Reading the interface between a minibinder and a DUF4468 domain-containing protein

The starting design is a helical, 63-residue minibinder that lays its second helix against the target, a DUF4468 domain-containing protein from Flavobacterium sp. 38-13.

Starting binder: NREEIERAFFELHSALLRASEERGDKEGLLTAHFLRKAFERWKRGEKSDEEFEEVIRRIRGSV

Target: MKNYYSLAFLFIFFNMNSQIDSLKMNVDGFPKIENQLSGVSKSEIHDRVKSWINRTFREPANVLKAEEKGSYIRIAATSSFTFKYMGNTTYDYDYNVEIDINDESWSYRIFDVSMYRQRIPEYFYDSKGRMRTGKMYLKIRESFLNDVNRIYFSLNEFINK

On the binder's helix 2, Leu30 sits among target Tyr91, Tyr123, Tyr137 and Ile140, while Phe34 meets target Phe83, Tyr85, Thr89 and Met136. Charged binder residues flank them: Lys26 and Glu27 at one end, Lys37 and Arg41 at the other. Lys47 in the following loop, and Val55 and Arg58 on helix 3, gather around target Met86.

All mutations are in the binder, and every residue numbered above 63 is the target's. The structures and the direction of each change in binding come from computation, and no experiment has checked them.

1. What does p.Lys26Phe/p.His33Arg do on helix 2? Predicted affinity falls steeply from that of the start, our first incumbent. Lys26 lies against target Glu122 and Tyr123, and His33 against target Tyr116. Phenylalanine gives up a positive charge beside a glutamate, a plausible cost, but the variant cannot be placed reliably enough to check.

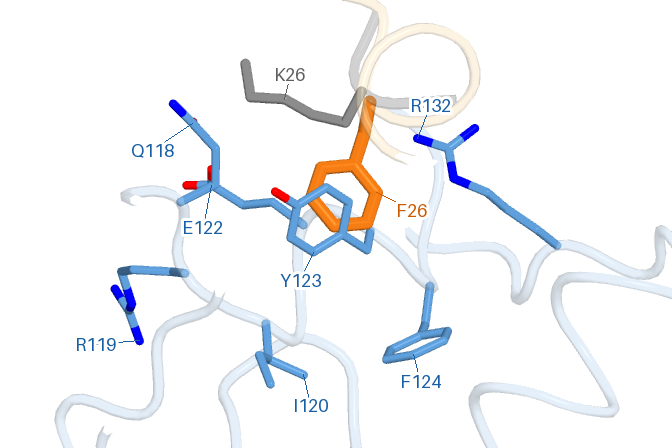
The p.Lys26Phe site, overlaid on the earlier pose near target Glu122 and Tyr123, with the old side chain gray, the new one orange and target residues blue. The close-ups each come from a single predicted structure, whose polar contacts are dashed; the text goes by what most predictions agree on, which may be fewer bonds.

2. How does p.Lys26Leu/p.Arg41Gln fare? It is expected to reduce affinity. Both ends of helix 2 lose a positive charge, one beside target Glu122 and the other where Arg41 hydrogen-bonds to the backbone of target Asn88. The shorter glutamine might not reach that far, though the new contacts are uncertain.

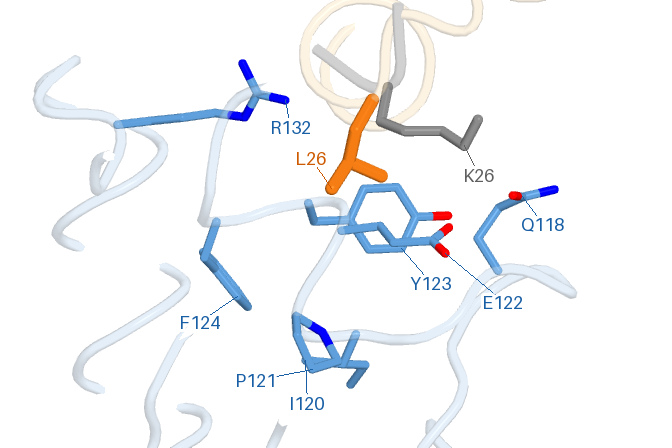
The p.Lys26Leu site on the earlier pose, with target Glu122, Tyr123 and Arg132.

3. What follows from p.Lys26Thr/p.Leu30Val? The predicted effect is strongly negative. No dependable binding arrangement emerges. Valine may be too short to fill Leu30's place among the target tyrosines, and both new residues branch at the beta carbon, which helices generally disfavor.

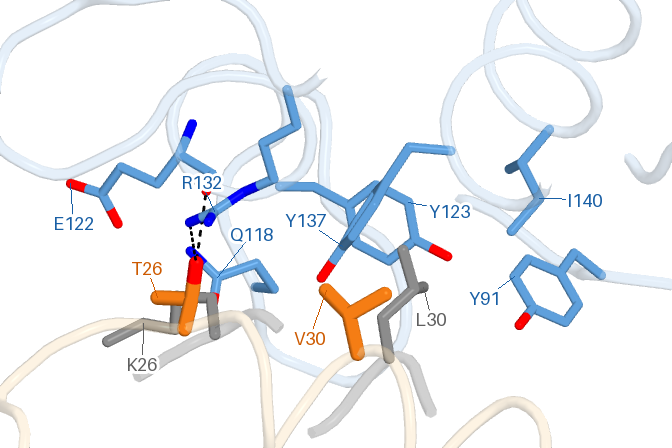
The p.Lys26Thr/p.Leu30Val sites among target Tyr91, Glu122, Tyr123, Tyr137 and Ile140.

4. Does p.Thr31Ser/p.Phe34Val matter in the middle of helix 2? It is predicted to be tolerated, with little change, and the incumbent stays. Thr31's hydrogen bond to target Tyr137 and Phe34's packing around target Phe83 and Tyr85 disappear, and neither smaller residue keeps a steady contact. The binder sits differently, and these local losses do not explain the even result.

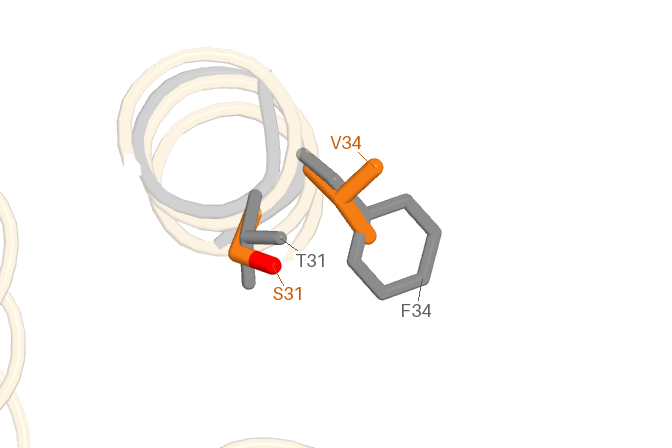
The p.Thr31Ser/p.Phe34Val sites, with the old binder laid onto the new pose.

5. What about p.Lys26Glu/p.Leu29Ala/p.Lys37Leu, all on helix 2? This set is predicted to be very damaging. Its placement is unresolved, so the old contacts are the only guide. Glu26 could repel target Glu122, alanine offers less surface to target Gln118 and Tyr123, and Leu37 removes an amine beside target Thr89 and Tyr91.

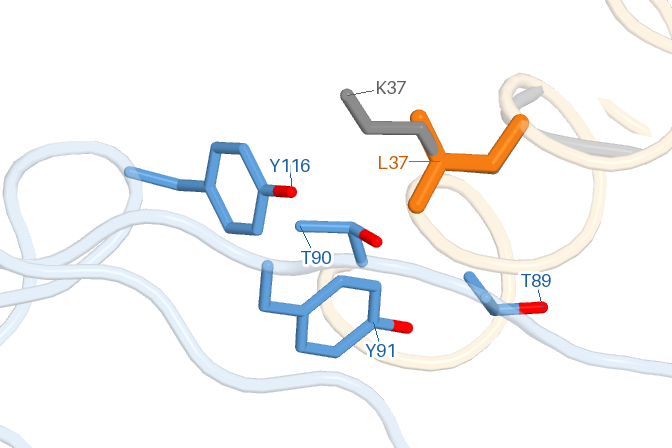
The p.Lys37Leu site on the earlier pose, beside target Thr89, Thr90 and Tyr91.

6. Where does p.Lys37Glu/p.Lys47His lead? Predicted affinity falls a long way. The charge next to target Thr89 and Tyr91 is reversed, and histidine may not reproduce the hydrogen bond from the binder's loop to the backbone of target Met86. Without a trustworthy model of the complex, both explanations remain tentative.

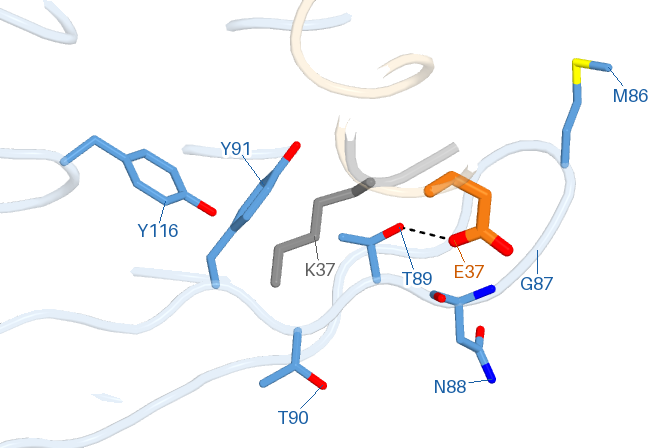
The p.Lys37Glu site with target Asn88, Thr89, Thr90 and Tyr91.

7. How does helix 3 take p.Val55Asn/p.Arg58Val? The pair is expected to reduce affinity greatly. Both original side chains rest on target Met86. A polar amide and a much shorter side chain would probably cover that greasy methionine less well, although where this variant sits is unclear.

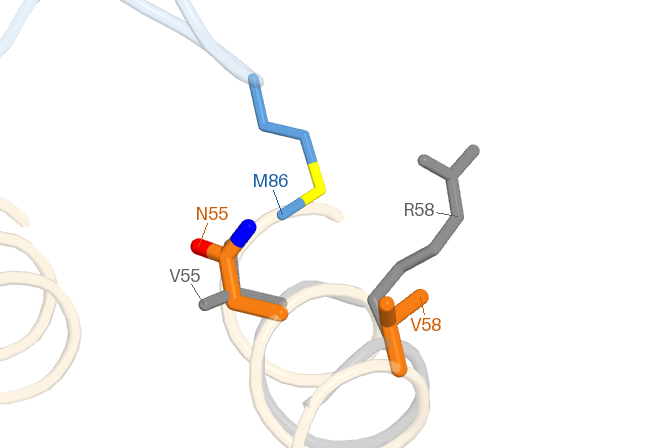
The p.Val55Asn/p.Arg58Val sites on the earlier pose, with target Met86.

8. And p.Lys47Glu/p.Arg58Asn? The predicted effect is negative. The new geometry is uncertain, but a glutamate side chain cannot donate Lys47's hydrogen bond to the backbone of target Met86, and asparagine lacks the long stem that Arg58 can lay against that residue.

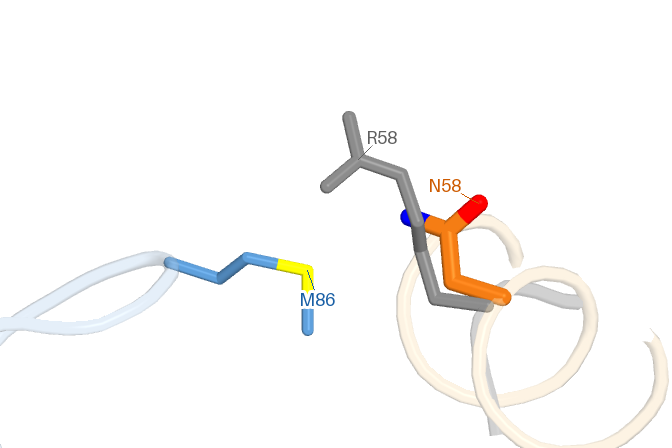
The p.Arg58Asn site on the earlier pose, next to target Met86.

9. What happens with p.Asp25Ser alone, in the loop before helix 2? Predicted affinity rises, and this variant becomes the incumbent. Neither aspartate nor serine holds a lasting contact with the target, but binder Leu30 now also meets target Phe124. The benefit is presumably indirect, perhaps from resettling the start of the helix or removing a negative charge.

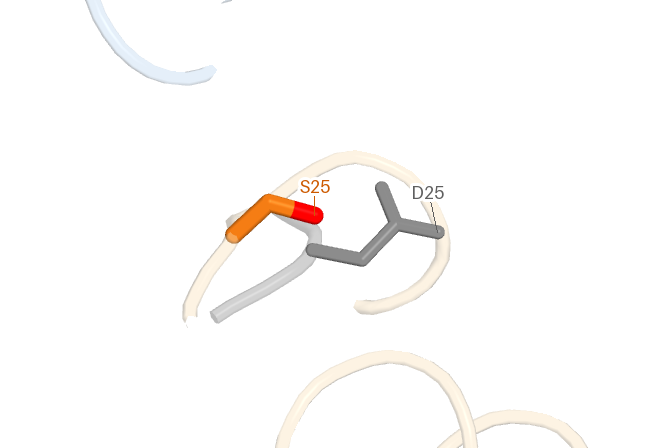
The p.Asp25Ser site in the binder.

10. What comes of adding p.Phe34His/p.Arg58Gln? It is predicted to be severely damaging. In the incumbent, Phe34 nestles against target Phe83, Tyr85 and Met136, and Arg58 against target Met86; the variant has no reliable pose. Since valine at 34 is tolerated in trial 4, histidine's polarity is a likelier problem than lost bulk, and Gln58 may share the blame.

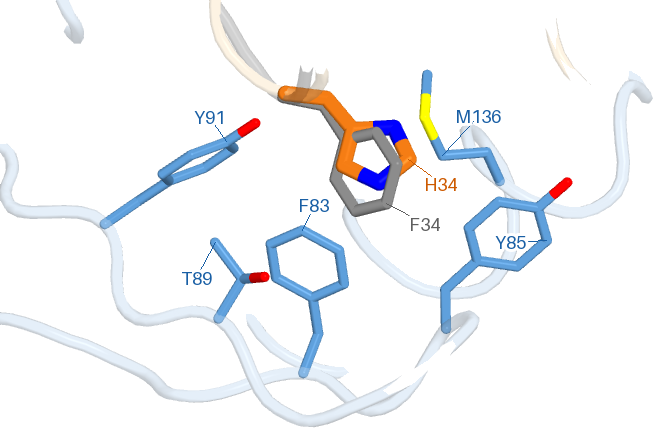
The p.Phe34His site on the earlier pose, among target Phe83, Tyr85, Tyr91 and Met136.

11. How does p.Glu27Gly/p.Leu29Phe play out early in helix 2? It is expected to enhance affinity, and both mutations are carried forward. Glu27's salt bridge to target Arg132 goes, and the backbone at 27 hydrogen-bonds to target Gln118 instead of Tyr137. Phe29 keeps leucine's contact with Gln118, adds a backbone hydrogen bond to it and reaches target Arg117. Together, the new interactions seem to outweigh the lost ion pair.

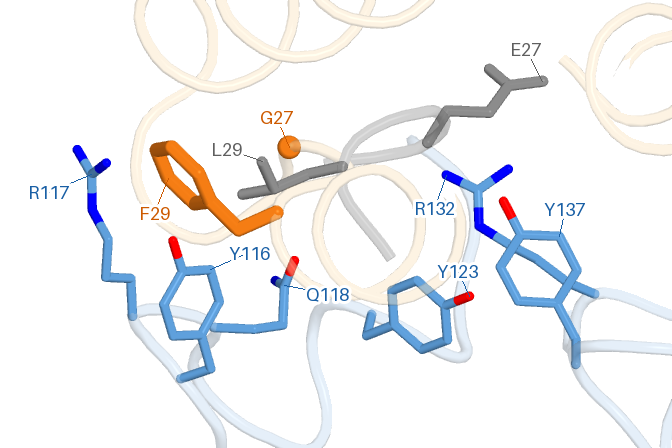
The p.Glu27Gly/p.Leu29Phe sites with target Arg117, Gln118, Arg132 and Tyr137.

12. What is the effect of p.Phe29Leu/p.Lys37His/p.Arg58Val? Predicted affinity falls. Leu29 retains target Arg117 and the backbone bond to Gln118, but no longer packs against the latter. His37 still touches target Thr89, and Val58 meets target Tyr85 as well as Met86. These modest differences do not single out a cause.

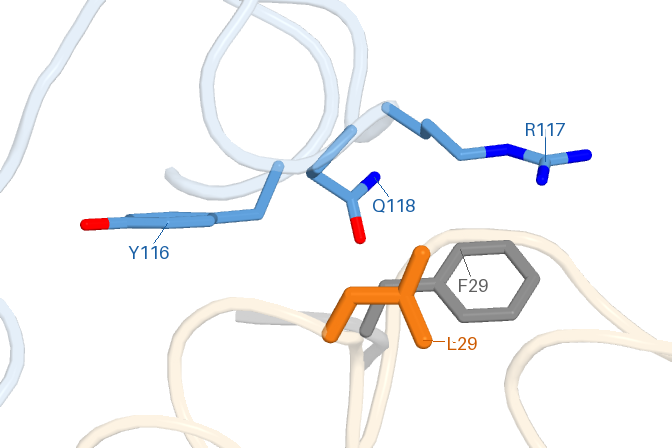
The p.Phe29Leu site beside target Tyr116, Arg117 and Gln118.

13. What of p.Phe29Arg/p.Lys47Val/p.Arg58Leu? The predicted effect is strongly positive, giving a new incumbent. The binder shifts, and where Arg58 rested on target Met86, Leu58 lies against target Phe83, Tyr85, Lys135 and Met136. Val47 trades the loop's hydrogen bond for packing against target Gly87, while Arg29 only grazes target Tyr116. Binder Phe34 also gains target Tyr91 and Met115. Leucine's fit to a largely nonpolar patch is an appealing explanation, but no mutation here is tested alone.

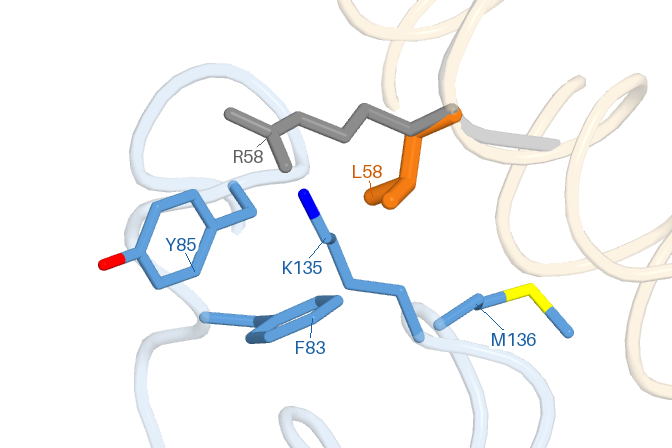
The p.Arg58Leu site with target Phe83, Tyr85, Lys135 and Met136, the old binder laid onto the new pose.

14. How does this incumbent respond to p.Thr31Val/p.Lys37His? Predicted affinity falls sharply. Valine lacks the hydroxyl with which Thr31 now bonds to target Tyr123, and touches target Tyr137 instead. His37 keeps target Thr89 but loses lysine's contact with Tyr91 and its hydrogen bond to the Thr90 backbone. The binder moves, and Phe34 also parts from Tyr91, so the cost may extend beyond the mutated sites.

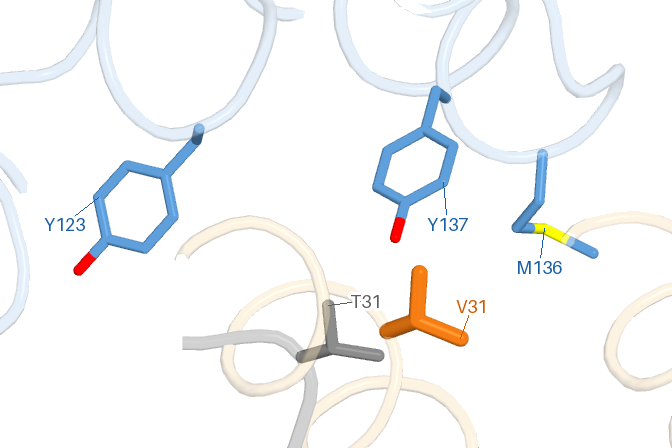
The p.Thr31Val site with target Tyr123, Met136 and Tyr137.

15. What does p.Arg41Tyr/p.Val47Ala bring? It is expected to reduce affinity substantially. Arg41 hydrogen-bonds to target Thr89 and the backbone of Gly87, whereas Tyr41 merely leans on Met86 and Gly87. In the shifted pose, Ala47 meets Met86 instead of Gly87, and binder Arg29 comes near the like-charged target Arg117. Losing arginine's flexible hydrogen-bond donor at 41 may loosen this end of the helix.

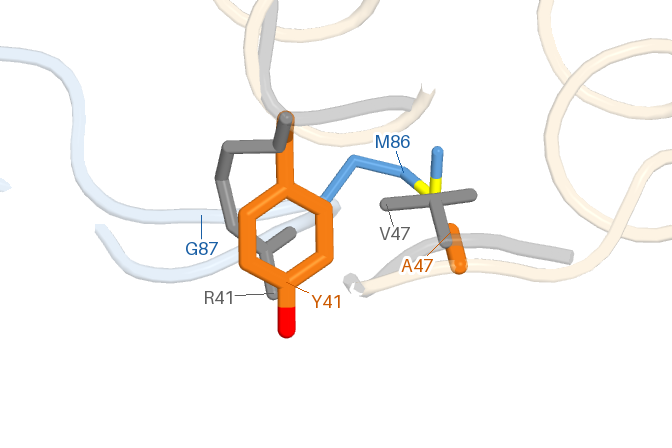
The p.Arg41Tyr/p.Val47Ala sites with target Met86 and Gly87, the old binder laid onto the new pose.

16. How about p.Gly28Leu/p.Leu58Val? The predicted effect is heavily negative. Gly28 has no steady partner on the target, yet a leucine there might crowd the interface, and valine may fall short of the patch around target Tyr85 and Met136 that Leu58 reaches. The complex is too uncertain to separate these possibilities.

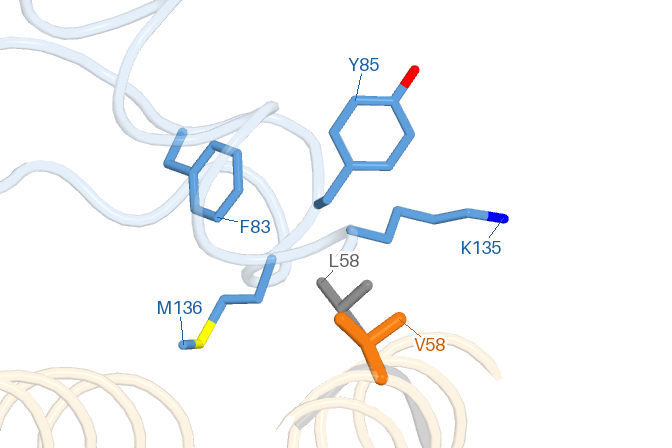
The p.Leu58Val site on the earlier pose, with target Phe83, Tyr85, Lys135 and Met136.

17. Which way does p.Arg29Leu/p.Lys37His go? It is predicted to be highly damaging. Leu29 brushes target Tyr116 just as arginine does, but His37 scarcely reaches target Thr89 and loses Thr90 and Tyr91. The binder shifts, again separating Phe34 from Tyr91. The contacts point more toward position 37 than 29.

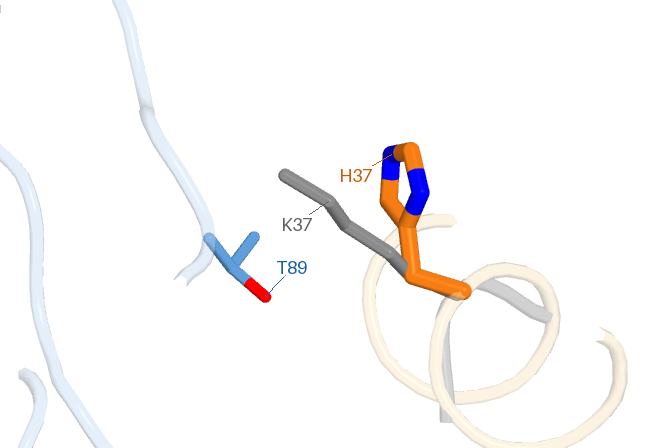
The p.Lys37His site near target Thr89, the old binder laid onto the new pose.

18. What results from p.Lys37His/p.Val47Lys? Predicted affinity falls by a wide margin. Lys47 lies against target Gly87 as valine does, whereas His37 once more retains only target Thr89. Binder Phe34 also loses its backbone bond to target Tyr91. The recurring pattern suggests that histidine lacks the reach to bond to the target's Thr90 backbone.

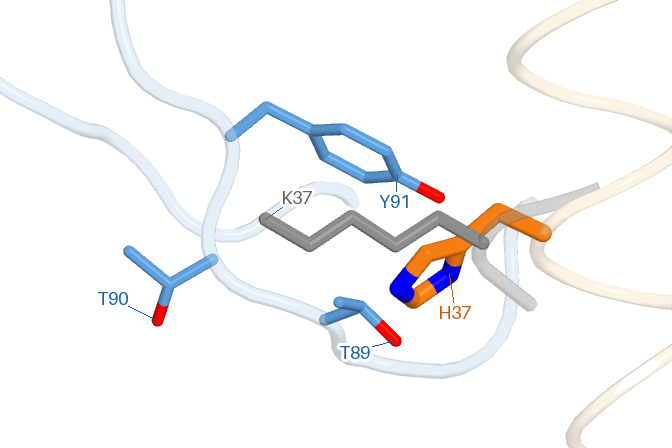
The p.Lys37His site alongside target Thr89, Thr90 and Tyr91.

19. What does p.Thr31Ile/p.Phe34Met do at the center of helix 2? It is predicted to be advantageous, and becomes the incumbent. Ile31 gives up the hydrogen bond to target Tyr123 but touches Tyr137 as well as Met136, so that bond appears dispensable. Met34 keeps target Tyr91 and Ile140, including the backbone bond to Tyr91, and exchanges Met115 and Tyr123 for Phe83 and Met86. Nearby, the backbone of binder Gly28 bonds to target Tyr137. Flexible methionine and a larger nonpolar neighbor may together fit this hydrophobic surface more closely.

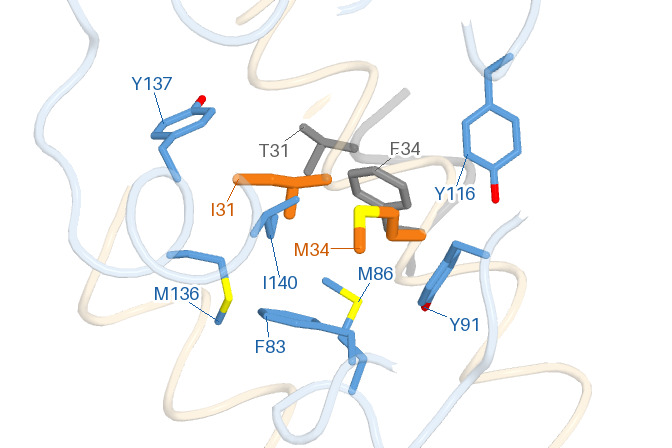
The p.Thr31Ile/p.Phe34Met sites among target Phe83, Met86, Tyr91, Met136, Tyr137 and Ile140.

The best design overall is that of trial 19, with predicted affinity far above the start and a confidently modelled interface. It carries p.Asp25Ser/p.Glu27Gly/p.Leu29Arg/p.Thr31Ile/p.Phe34Met/p.Lys47Val/p.Arg58Leu.

Final binder: NREEIERAFFELHSALLRASEERGSKGGRLIAHMLRKAFERWKRGEVSDEEFEEVIRLIRGSV

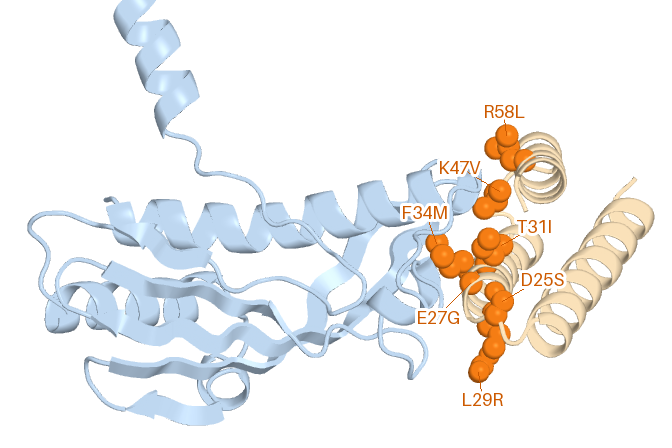
The whole final complex, with the target pale blue, the binder pale orange and side chains that differ from the start as orange spheres.

What does this target want? Because nearly all mutations come in groups, preferences at single positions are inferences. The predictions favor a nonpolar center on binder helix 2: Leu30 against target Met115, Tyr116, Tyr123 and Phe124, Ile31 against Met136 and Tyr137, and Met34 among Phe83, Met86, Tyr91 and Ile140. They also favor nonpolar support from the loop and helix 3, with Val47 at target Gly87, Val55 at Met86 and Leu58 at Tyr85. Serine is preferred to aspartate at 25, and neither a salt bridge from 27 nor close packing from 29 appears necessary.

Around that center, the predictions favor long, positively charged binder side chains: Lys26 beside target Glu122, and Lys37 and Arg41 donating hydrogen bonds along the target's Gly87 to Thr90 stretch. They argue against replacing these residues, notably with histidine at 37, against shortening Leu30 or Leu58 to valine, and against polar substitutions at 34, 55 and 58.